# An antibody against a Campylobacter acetyltransferase

The target is the pseudaminic acid biosynthesis N-acetyl transferase of Campylobacter sputorum: MLITFKNYKNLLDYETDELLNLRNQDYIRNSSFDTKIIQKVEHLNWLKNLKNAEYFGVFLDGKIIGGTNYKISENIPIWGVFFDKDINPIVKVVCVYEFLNFVFLHFNKLYSYVKIDNENSIKFTKNFGFYQIYKKQDMITFTLTRNEWQEYKTKKLLKFVDTLKTKTKLDGDIYG

The starting binder is an antibody Fv: VH: QVQLQESGPGLVKPSQTLSLTCSFSGFSFTDVVMAIGWIRQPSGKGLEWLAYIFYQLGDAYNPSLKSRLTISKDTSKNQVSLKITSVTAADTAVYFCARDLNLAFDYWGQGTLVTVSS VL: DIQMTQSTSSLSASVGDRVTITCRASQRIFGFLAWYQQKPGKAVKLLIYYNNILHSGVPSRFSGSGSGTDYTLTISSLQQEDFATYFCQQSLSEPLTFGQGTKLEIK

Predicted complex (target, then binder):
Amino acid sequence: MLITFKNYKNLLDYETDELLNLRNQDYIRNSSFDTKIIQKVEHLNWLKNLKNAEYFGVFLDGKIIGGTNYKISENIPIWGVFFDKDINPIVKVVCVYEFLNFVFLHFNKLYSYVKIDNENSIKFTKNFGFYQIYKKQDMITFTLTRNEWQEYKTKKLLKFVDTLKTKTKLDGDIYG
Amino acid sequence: QVQLQESGPGLVKPSQTLSLTCSFSGFSFTDVVMAIGWIRQPSGKGLEWLAYIFYQLGDAYNPSLKSRLTISKDTSKNQVSLKITSVTAADTAVYFCARDLNLAFDYWGQGTLVTVSS
Amino acid sequence: DIQMTQSTSSLSASVGDRVTITCRASQRIFGFLAWYQQKPGKAVKLLIYYNNILHSGVPSRFSGSGSGTDYTLTISSLQQEDFATYFCQQSLSEPLTFGQGTKLEIK
Repeated sequence: MLITFKNYKNLLDYETDELLNLRNQDYIRNSSFDTKIIQKVEHLNWLKNLKNAEYFGVFLDGKIIGGTNYKISENIPIWGVFFDKDINPIVKVVCVYEFLNFVFLHFNKLYSYVKIDNENSIKFTKNFGFYQIYKKQDMITFTLTRNEWQEYKTKKLLKFVDTLKTKTKLDGDIYG
Repeated sequence: QVQLQESGPGLVKPSQTLSLTCSFSGFSFTDVVMAIGWIRQPSGKGLEWLAYIFYQLGDAYNPSLKSRLTISKDTSKNQVSLKITSVTAADTAVYFCARDLNLAFDYWGQGTLVTVSS
Repeated sequence: DIQMTQSTSSLSASVGDRVTITCRASQRIFGFLAWYQQKPGKAVKLLIYYNNILHSGVPSRFSGSGSGTDYTLTISSLQQEDFATYFCQQSLSEPLTFGQGTKLEIK
């Protein structure tokens, strides 16, 4: 299978429509800290002024299945991800595996913020070796270092991912 | 060597809870991407996926039956269980458990017939 | 939900024939398709996964192909033991769904 991480800045017009149709689903909005429906004009204006962050559509052989991003805060990237809820969990695992490999070429440490009531996202995040470092109000902060990722993926994920013979394409620049 | 075996009650009365157990051997349920699933087949009809449970990726249910289904695992006993509440005659079927690995059910049990009748 | 359709419910062939069984998905499934064989009184067997990968121990006369919404199982030289019902199943998204089956009868 071919997984493509395509930078939002390089999306074709109809691909932006497909991305926003997915991002605006109730279950994705309610899992995000920003729960408002995103209008296309607002999205394009936001993207035009975007700094210190990279946002990617996640495509499976040309079909949008999710999005992933990192935002730099105090020199540390904060990772975010969303998927179509019905996509097979194994496909989600492969997509995150490939994205984390890519991000850890450029960064030594990641954070992830997850709502405390989002049990599925908490479990999903932990399945990649992230661990909780604190909990405040309605949010859990997870972290993962490059060395911890390398160790975790080799022990838990590498053989499986190799079996699928996934090809990965990155369309866009890595921040840094 | 990979084997799965279903066990169930054979006969269940309407409105009762159907409980099924999948016992497996020849592998350990310890792979992140491995799941055990339940599929049913009414007499002379096709296959219907009911649920699966991963070792580490959680579980999922067929939404047409979600409110009535509960899947659970006991990894120390090499068992996965399925409960179906409030059964009707429409739940009469052969029930299979199967291992999901590499995006397919690669090994299946022989199936167990469950009849819902007064 | 992704619906899987096997338009042929039954077909007959002779030993040695090349047989093709078709499966159509209601939307693109990107090769996330498996083929199964079911014989009366026996466990269901996986034949093909991920469109065209032959499962271990399956004879090489079985092959899978297709893309987009249209997929096929081919038996290159039909054998006596290939009398069975064949199901396709998509694994791209939940709920996992099966075709209704194609019964292969040997003359």

The site centers on a hydrophobic stretch of target helix, P89, I90, V91 and V93. The heavy chain also reaches target N127, L157 and F160, while the light chain meets target M1, L60, D61, K63 and the loop from D86 to N88. Numbering runs sequentially along each chain.

Binding has not been measured, so every structure and outcome here is a computed prediction.

## The light chain loops and heavy CDR-H1

The first candidate, light E94->S, brings a predicted gain in affinity and is carried forward. Both residues make the same backbone hydrogen bond with target D86. Removing a negative charge beside that aspartate may ease repulsion.

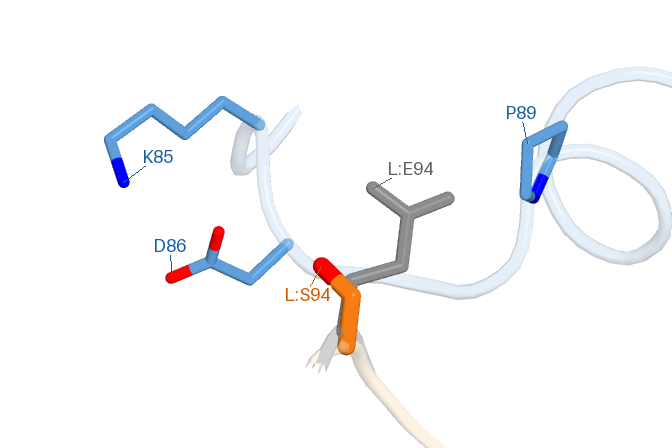
Light E94->S, with the old side chain gray, the new one orange, and target K85, D86 and P89 blue. Dashes in these pictures mark polar contacts in a single prediction; only those that persist from model to model count as bonds in the text.

Heavy T30->I with light L92->K should bind far less tightly than the best design so far. Heavy position 30 makes no lasting contact either way. The lysine keeps the backbone bond to target N88 but loses leucine's packing on target I87, the likelier cause.

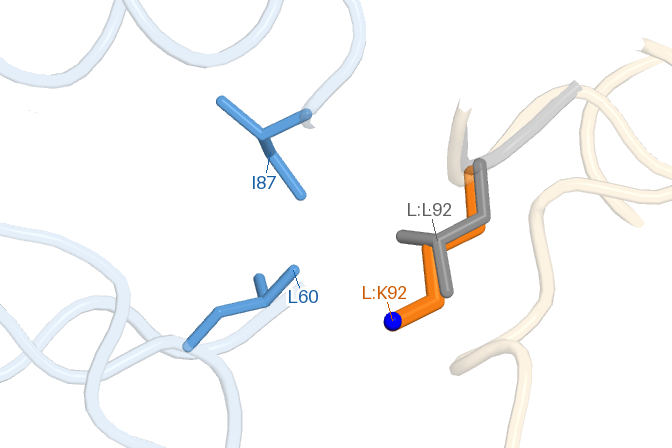
Light L92->K beside target L60 and I87.

Heavy D31->N is set against the best design so far, and its predicted binding is inferior. Neither residue holds a steady contact with the target, so the contacts leave this loss unexplained.

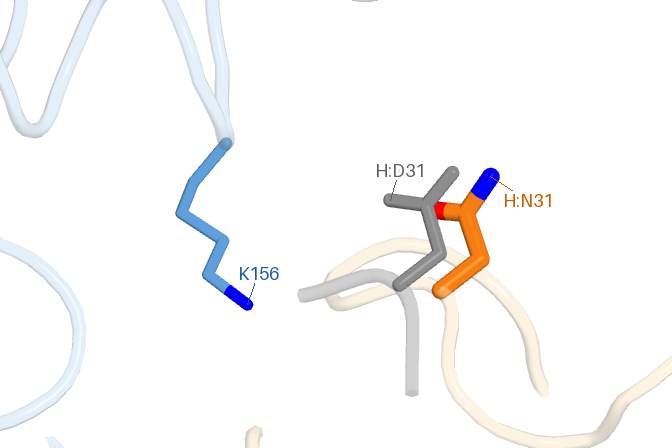
Heavy D31->N, shown with target K156.

Light S93->G with light S94->N likely loses on binding, by a wide margin. Both serines touch target D86, but the changed antibody cannot be placed reliably. Glycine might loosen the loop, though neither change can be singled out.

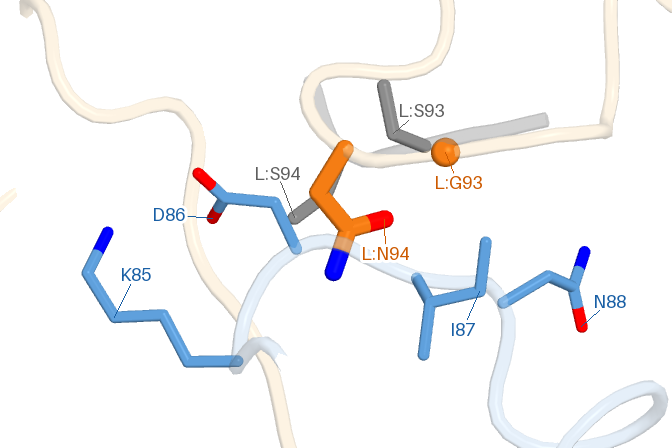
Light S93->G and S94->N with target K85, D86, I87 and N88.

Light F32->Y with light S93->Q gives a computed loss in affinity, despite new packing elsewhere. The glutamine rests on target D86 as serine does. The tyrosine gains a hydrogen bond to target D61 but leaves target V91, possibly a poor trade for hydrophobic contact.

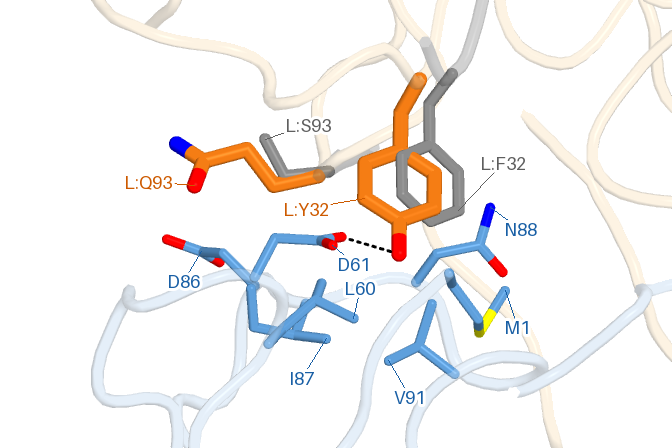
Light F32->Y and S93->Q among target residues including D61, D86 and V91.

Heavy V33->I with light F30->L should bind more tightly, and both changes are kept. The isoleucine stays on target I90 and F160, where its extra carbon may fill space better. The leucine touches target L60 and D61, where phenylalanine touches D61 and K63. Either change could be responsible.

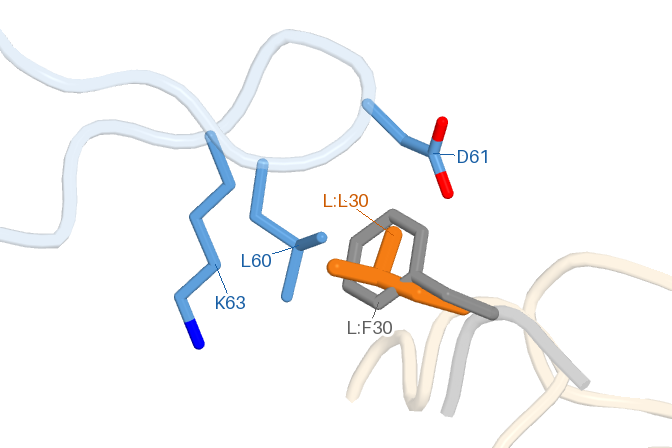
Light F30->L beside target L60, D61 and K63.

## The heavy chain around the central helix

With heavy I33->L and heavy Q56->N, modelled binding is essentially indistinguishable from the best design so far, which stays in place. The leucine adds target V93 to the packing on I90 and F160, and the backbone hydrogen bond with target N127 survives. Both swaps preserve the local chemistry.

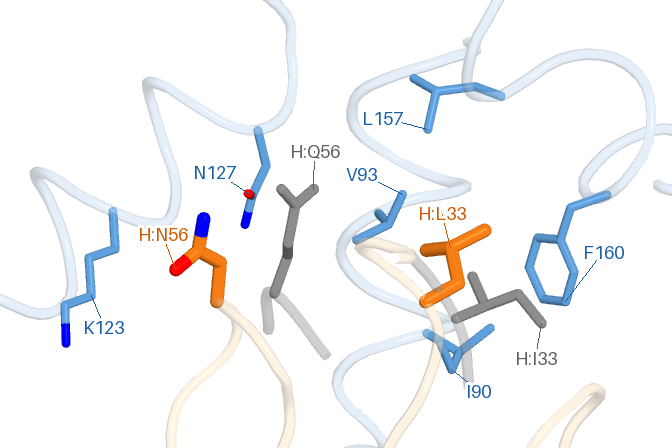
Heavy I33->L and Q56->N with target residues including I90, V93, N127 and F160.

Heavy L103->F with light S93->K likely wins on binding, and this candidate becomes the best design so far. Where leucine touches only target I90, the broader ring also reaches M1, N88, V91 and L164. The lysine keeps serine's contact with target D86, adds I87 and forms a salt bridge with D84, although it sits near the positive target K63. Heavy D31 also settles against target F160. Fuller packing and charge pairing are both plausible contributors.

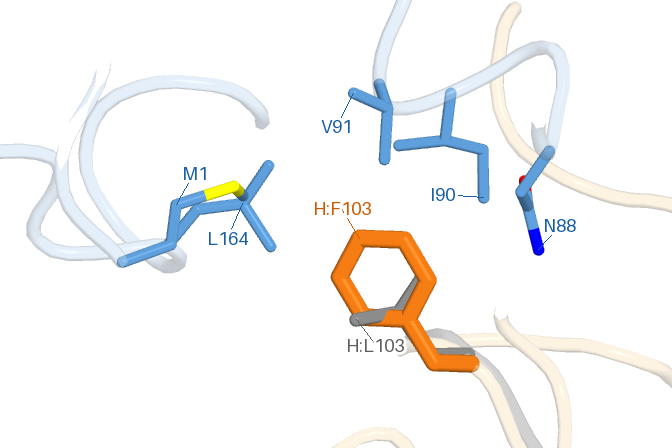
Heavy L103->F among target M1, N88, I90, V91 and L164.

Heavy Q56->T with heavy G58->E leaves predicted affinity about the same and is not kept. The threonine adds a hydrogen bond to target N127. The glutamate, replacing a glycine with no stable contact, lies against target P89 and pairs with target K92, while heavy D31 leaves target F160. The new polar bonds may only repay the cost of shedding water.

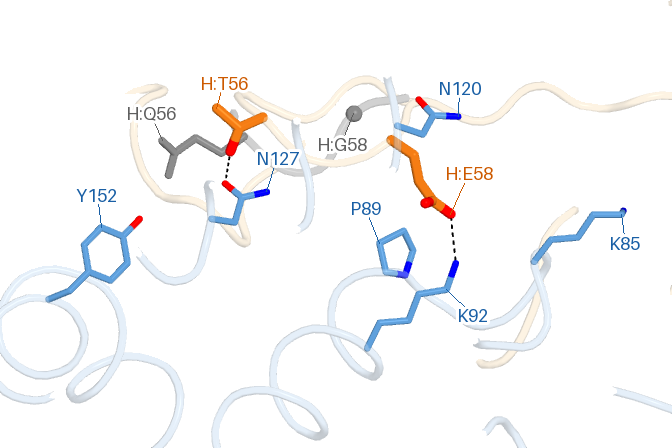
Heavy Q56->T and G58->E with target residues including P89, K92 and N127.

Heavy T30->N with heavy D100->Y should bind much as the best design so far does, and is set aside. Neither original residue engages the target, nor does the asparagine. The tyrosine hydrogen bonds to target N88 and leans on I90, with no evident benefit.

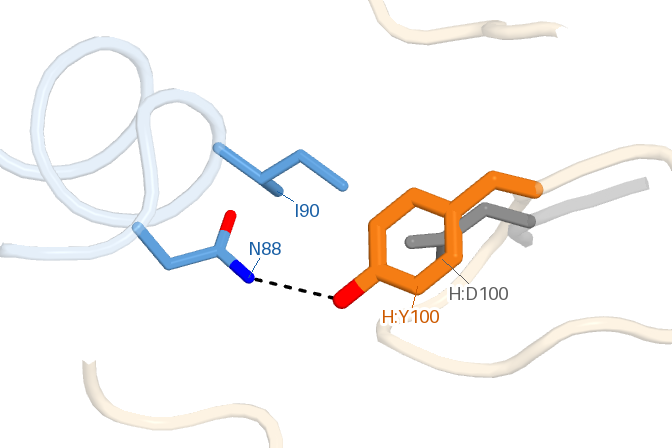
Heavy D100->Y beside target N88 and I90.

For heavy G58->E alone, computed binding is comparable, so glycine stays. The salt bridge to target K92 forms again, but heavy V32 loses target L157, which may offset it.

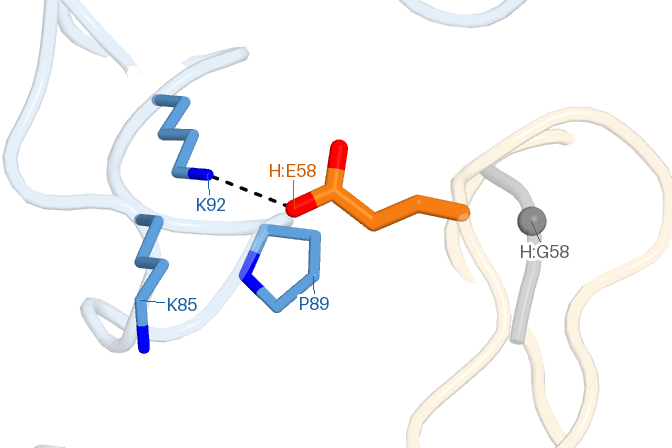
Heavy G58->E near target K85, P89 and K92.

Heavy D31->N with heavy G58->E likely ties on binding and is not adopted. The asparagine keeps aspartate's contact with target F160, the glutamate now touches target N120, and heavy I33 reaches target L164. The earlier penalty for heavy D31->N is not apparent, suggesting that it depends on the surrounding sequence.

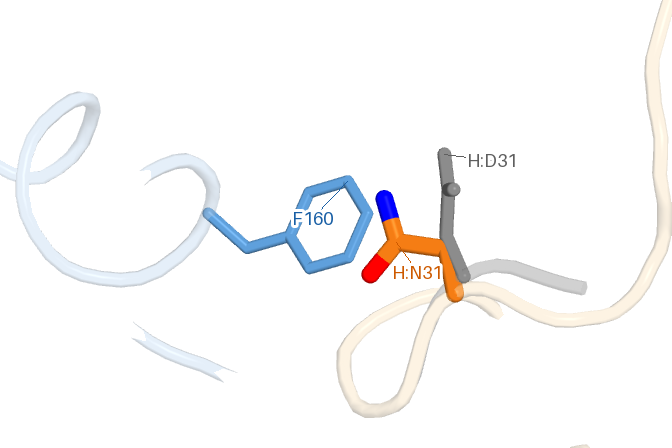
Heavy D31->N beside target F160.

## The aromatic contacts and the rim near target N127

Heavy F103->W with light F32->Y produces a large predicted loss in affinity. Both phenylalanines touch target V91, and neither replacement does. Heavy D31 and V32 also come away from target F160 and L157. The bulkier rings may not fit together around that valine, shifting the antibody.

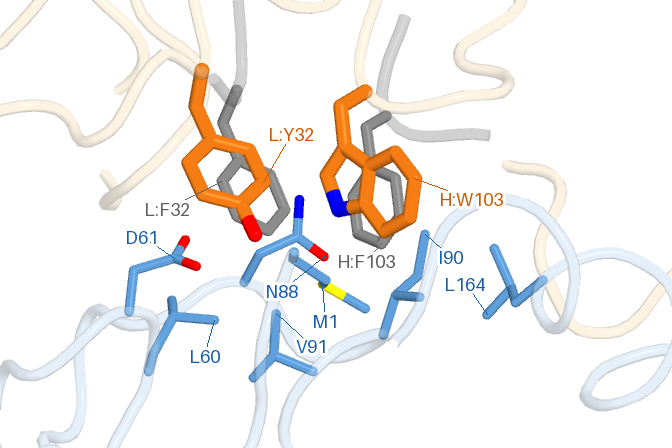
Heavy F103->W and light F32->Y among target residues including M1, L60, I90 and V91.

Heavy F54->V with heavy Q56->H should bind less tightly than the best design so far. The histidine keeps the backbone bond with target N127 and rests against it, but the short valine loses the ring's hold on target P89 and I90. Heavy Y52 picks up target P89, while heavy D31, V32 and I33 all lose packing. The missing ring is the more probable cause.

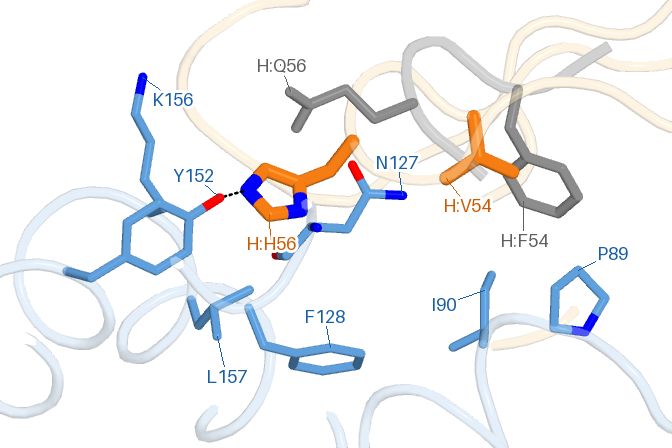
Heavy F54->V and Q56->H with target residues including P89, I90 and N127.

Heavy V32->I is set against the best design so far, and its modelled binding is about equal, so valine stays. Valine sits against target L157, whereas isoleucine only grazes N127, Y152, K156 and L157. The extra carbon apparently finds no pocket to fill.

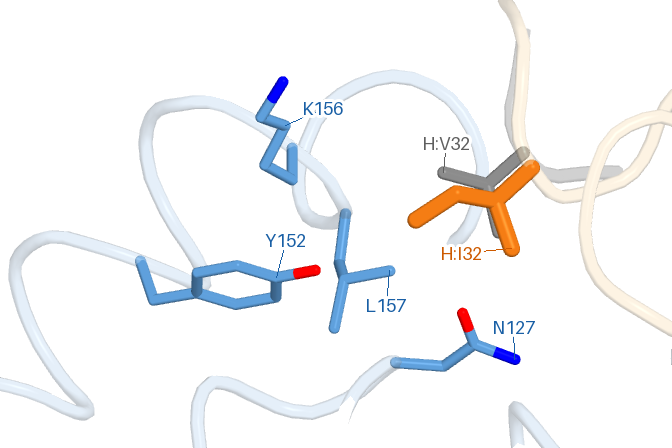
Heavy V32->I near target N127, Y152, K156 and L157.

On its own, heavy Q56->T likely ties on binding, and glutamine remains. Threonine again adds a hydrogen bond to target N127 alongside the backbone one. That backbone bond persists with every residue tried here, which may explain the tolerance.

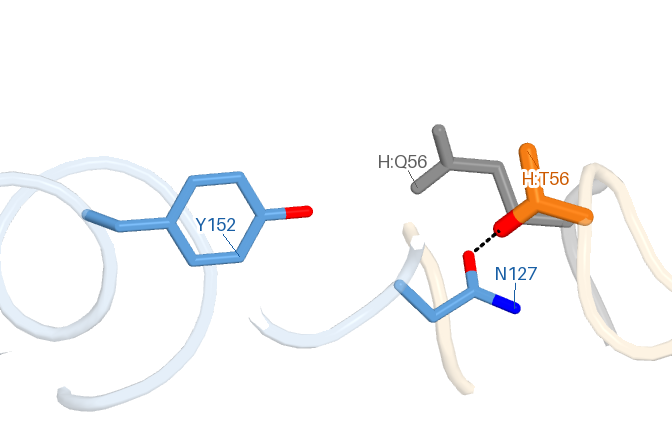
Heavy Q56->T beside target N127 and Y152.

Light F32->W brings an expected loss in affinity. The tryptophan keeps target V91 and gains M1 and N88, but gives up L60. Meanwhile heavy F103 loses target M1, N88 and V91, suggesting that the larger ring crowds its neighbor off the same surface.

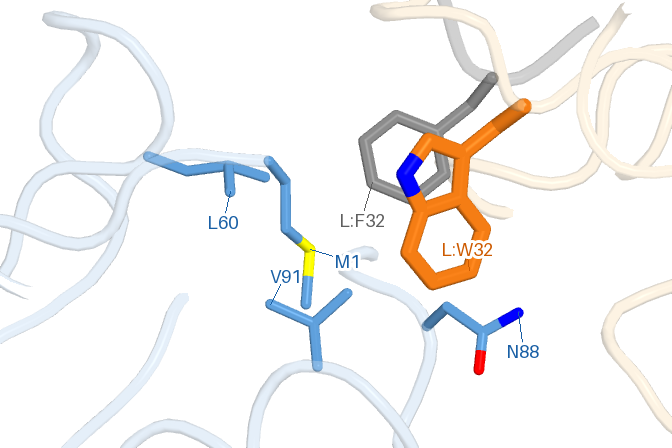
Light F32->W among target M1, L60, N88 and V91.

## The whole interface

The best design overall carries heavy V33->I and L103->F with light F30->L, S93->K and E94->S. It is predicted to bind far better than the starting antibody.

Its sequence is: VH: QVQLQESGPGLVKPSQTLSLTCSFSGFSFTDVIMAIGWIRQPSGKGLEWLAYIFYQLGDAYNPSLKSRLTISKDTSKNQVSLKITSVTAADTAVYFCARDLNFAFDYWGQGTLVTVSS VL: DIQMTQSTSSLSASVGDRVTITCRASQRILGFLAWYQQKPGKAVKLLIYYNNILHSGVPSRFSGSGSGTDYTLTISSLQQEDFATYFCQQSLKSPLTFGQGTKLEIK

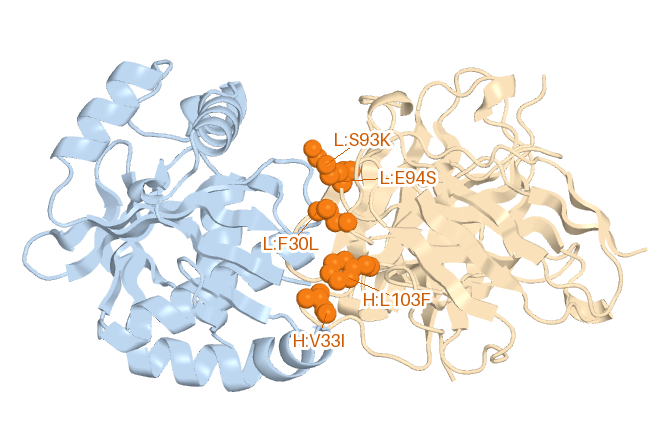
The final complex, with the target pale blue, the binder pale orange, and side chains that differ from the start as orange spheres.

The predictions favor closely fitted hydrophobic side chains around target P89, I90 and V91: phenylalanine at heavy 54, heavy 103 and light 32, supported by isoleucine or leucine at heavy 33. Leucine at light 30 is compatible with the patch around target L60.

Along the target loop from D84 to N88, they favor intact backbone hydrogen bonds, with leucine at light 92 against target I87, lysine at light 93 near target D84, and serine over glutamate at light 94. Of the retained changes, only that serine is tested alone.

They argue against enlarging the rings around target V91, shrinking heavy 54, or placing a charge at light 92, although much of that evidence comes from paired changes. Extra polar contacts from heavy 56, 58 and 100 bring no clear predicted gain, so preserving the fit on the helix and the adjoining loop comes first.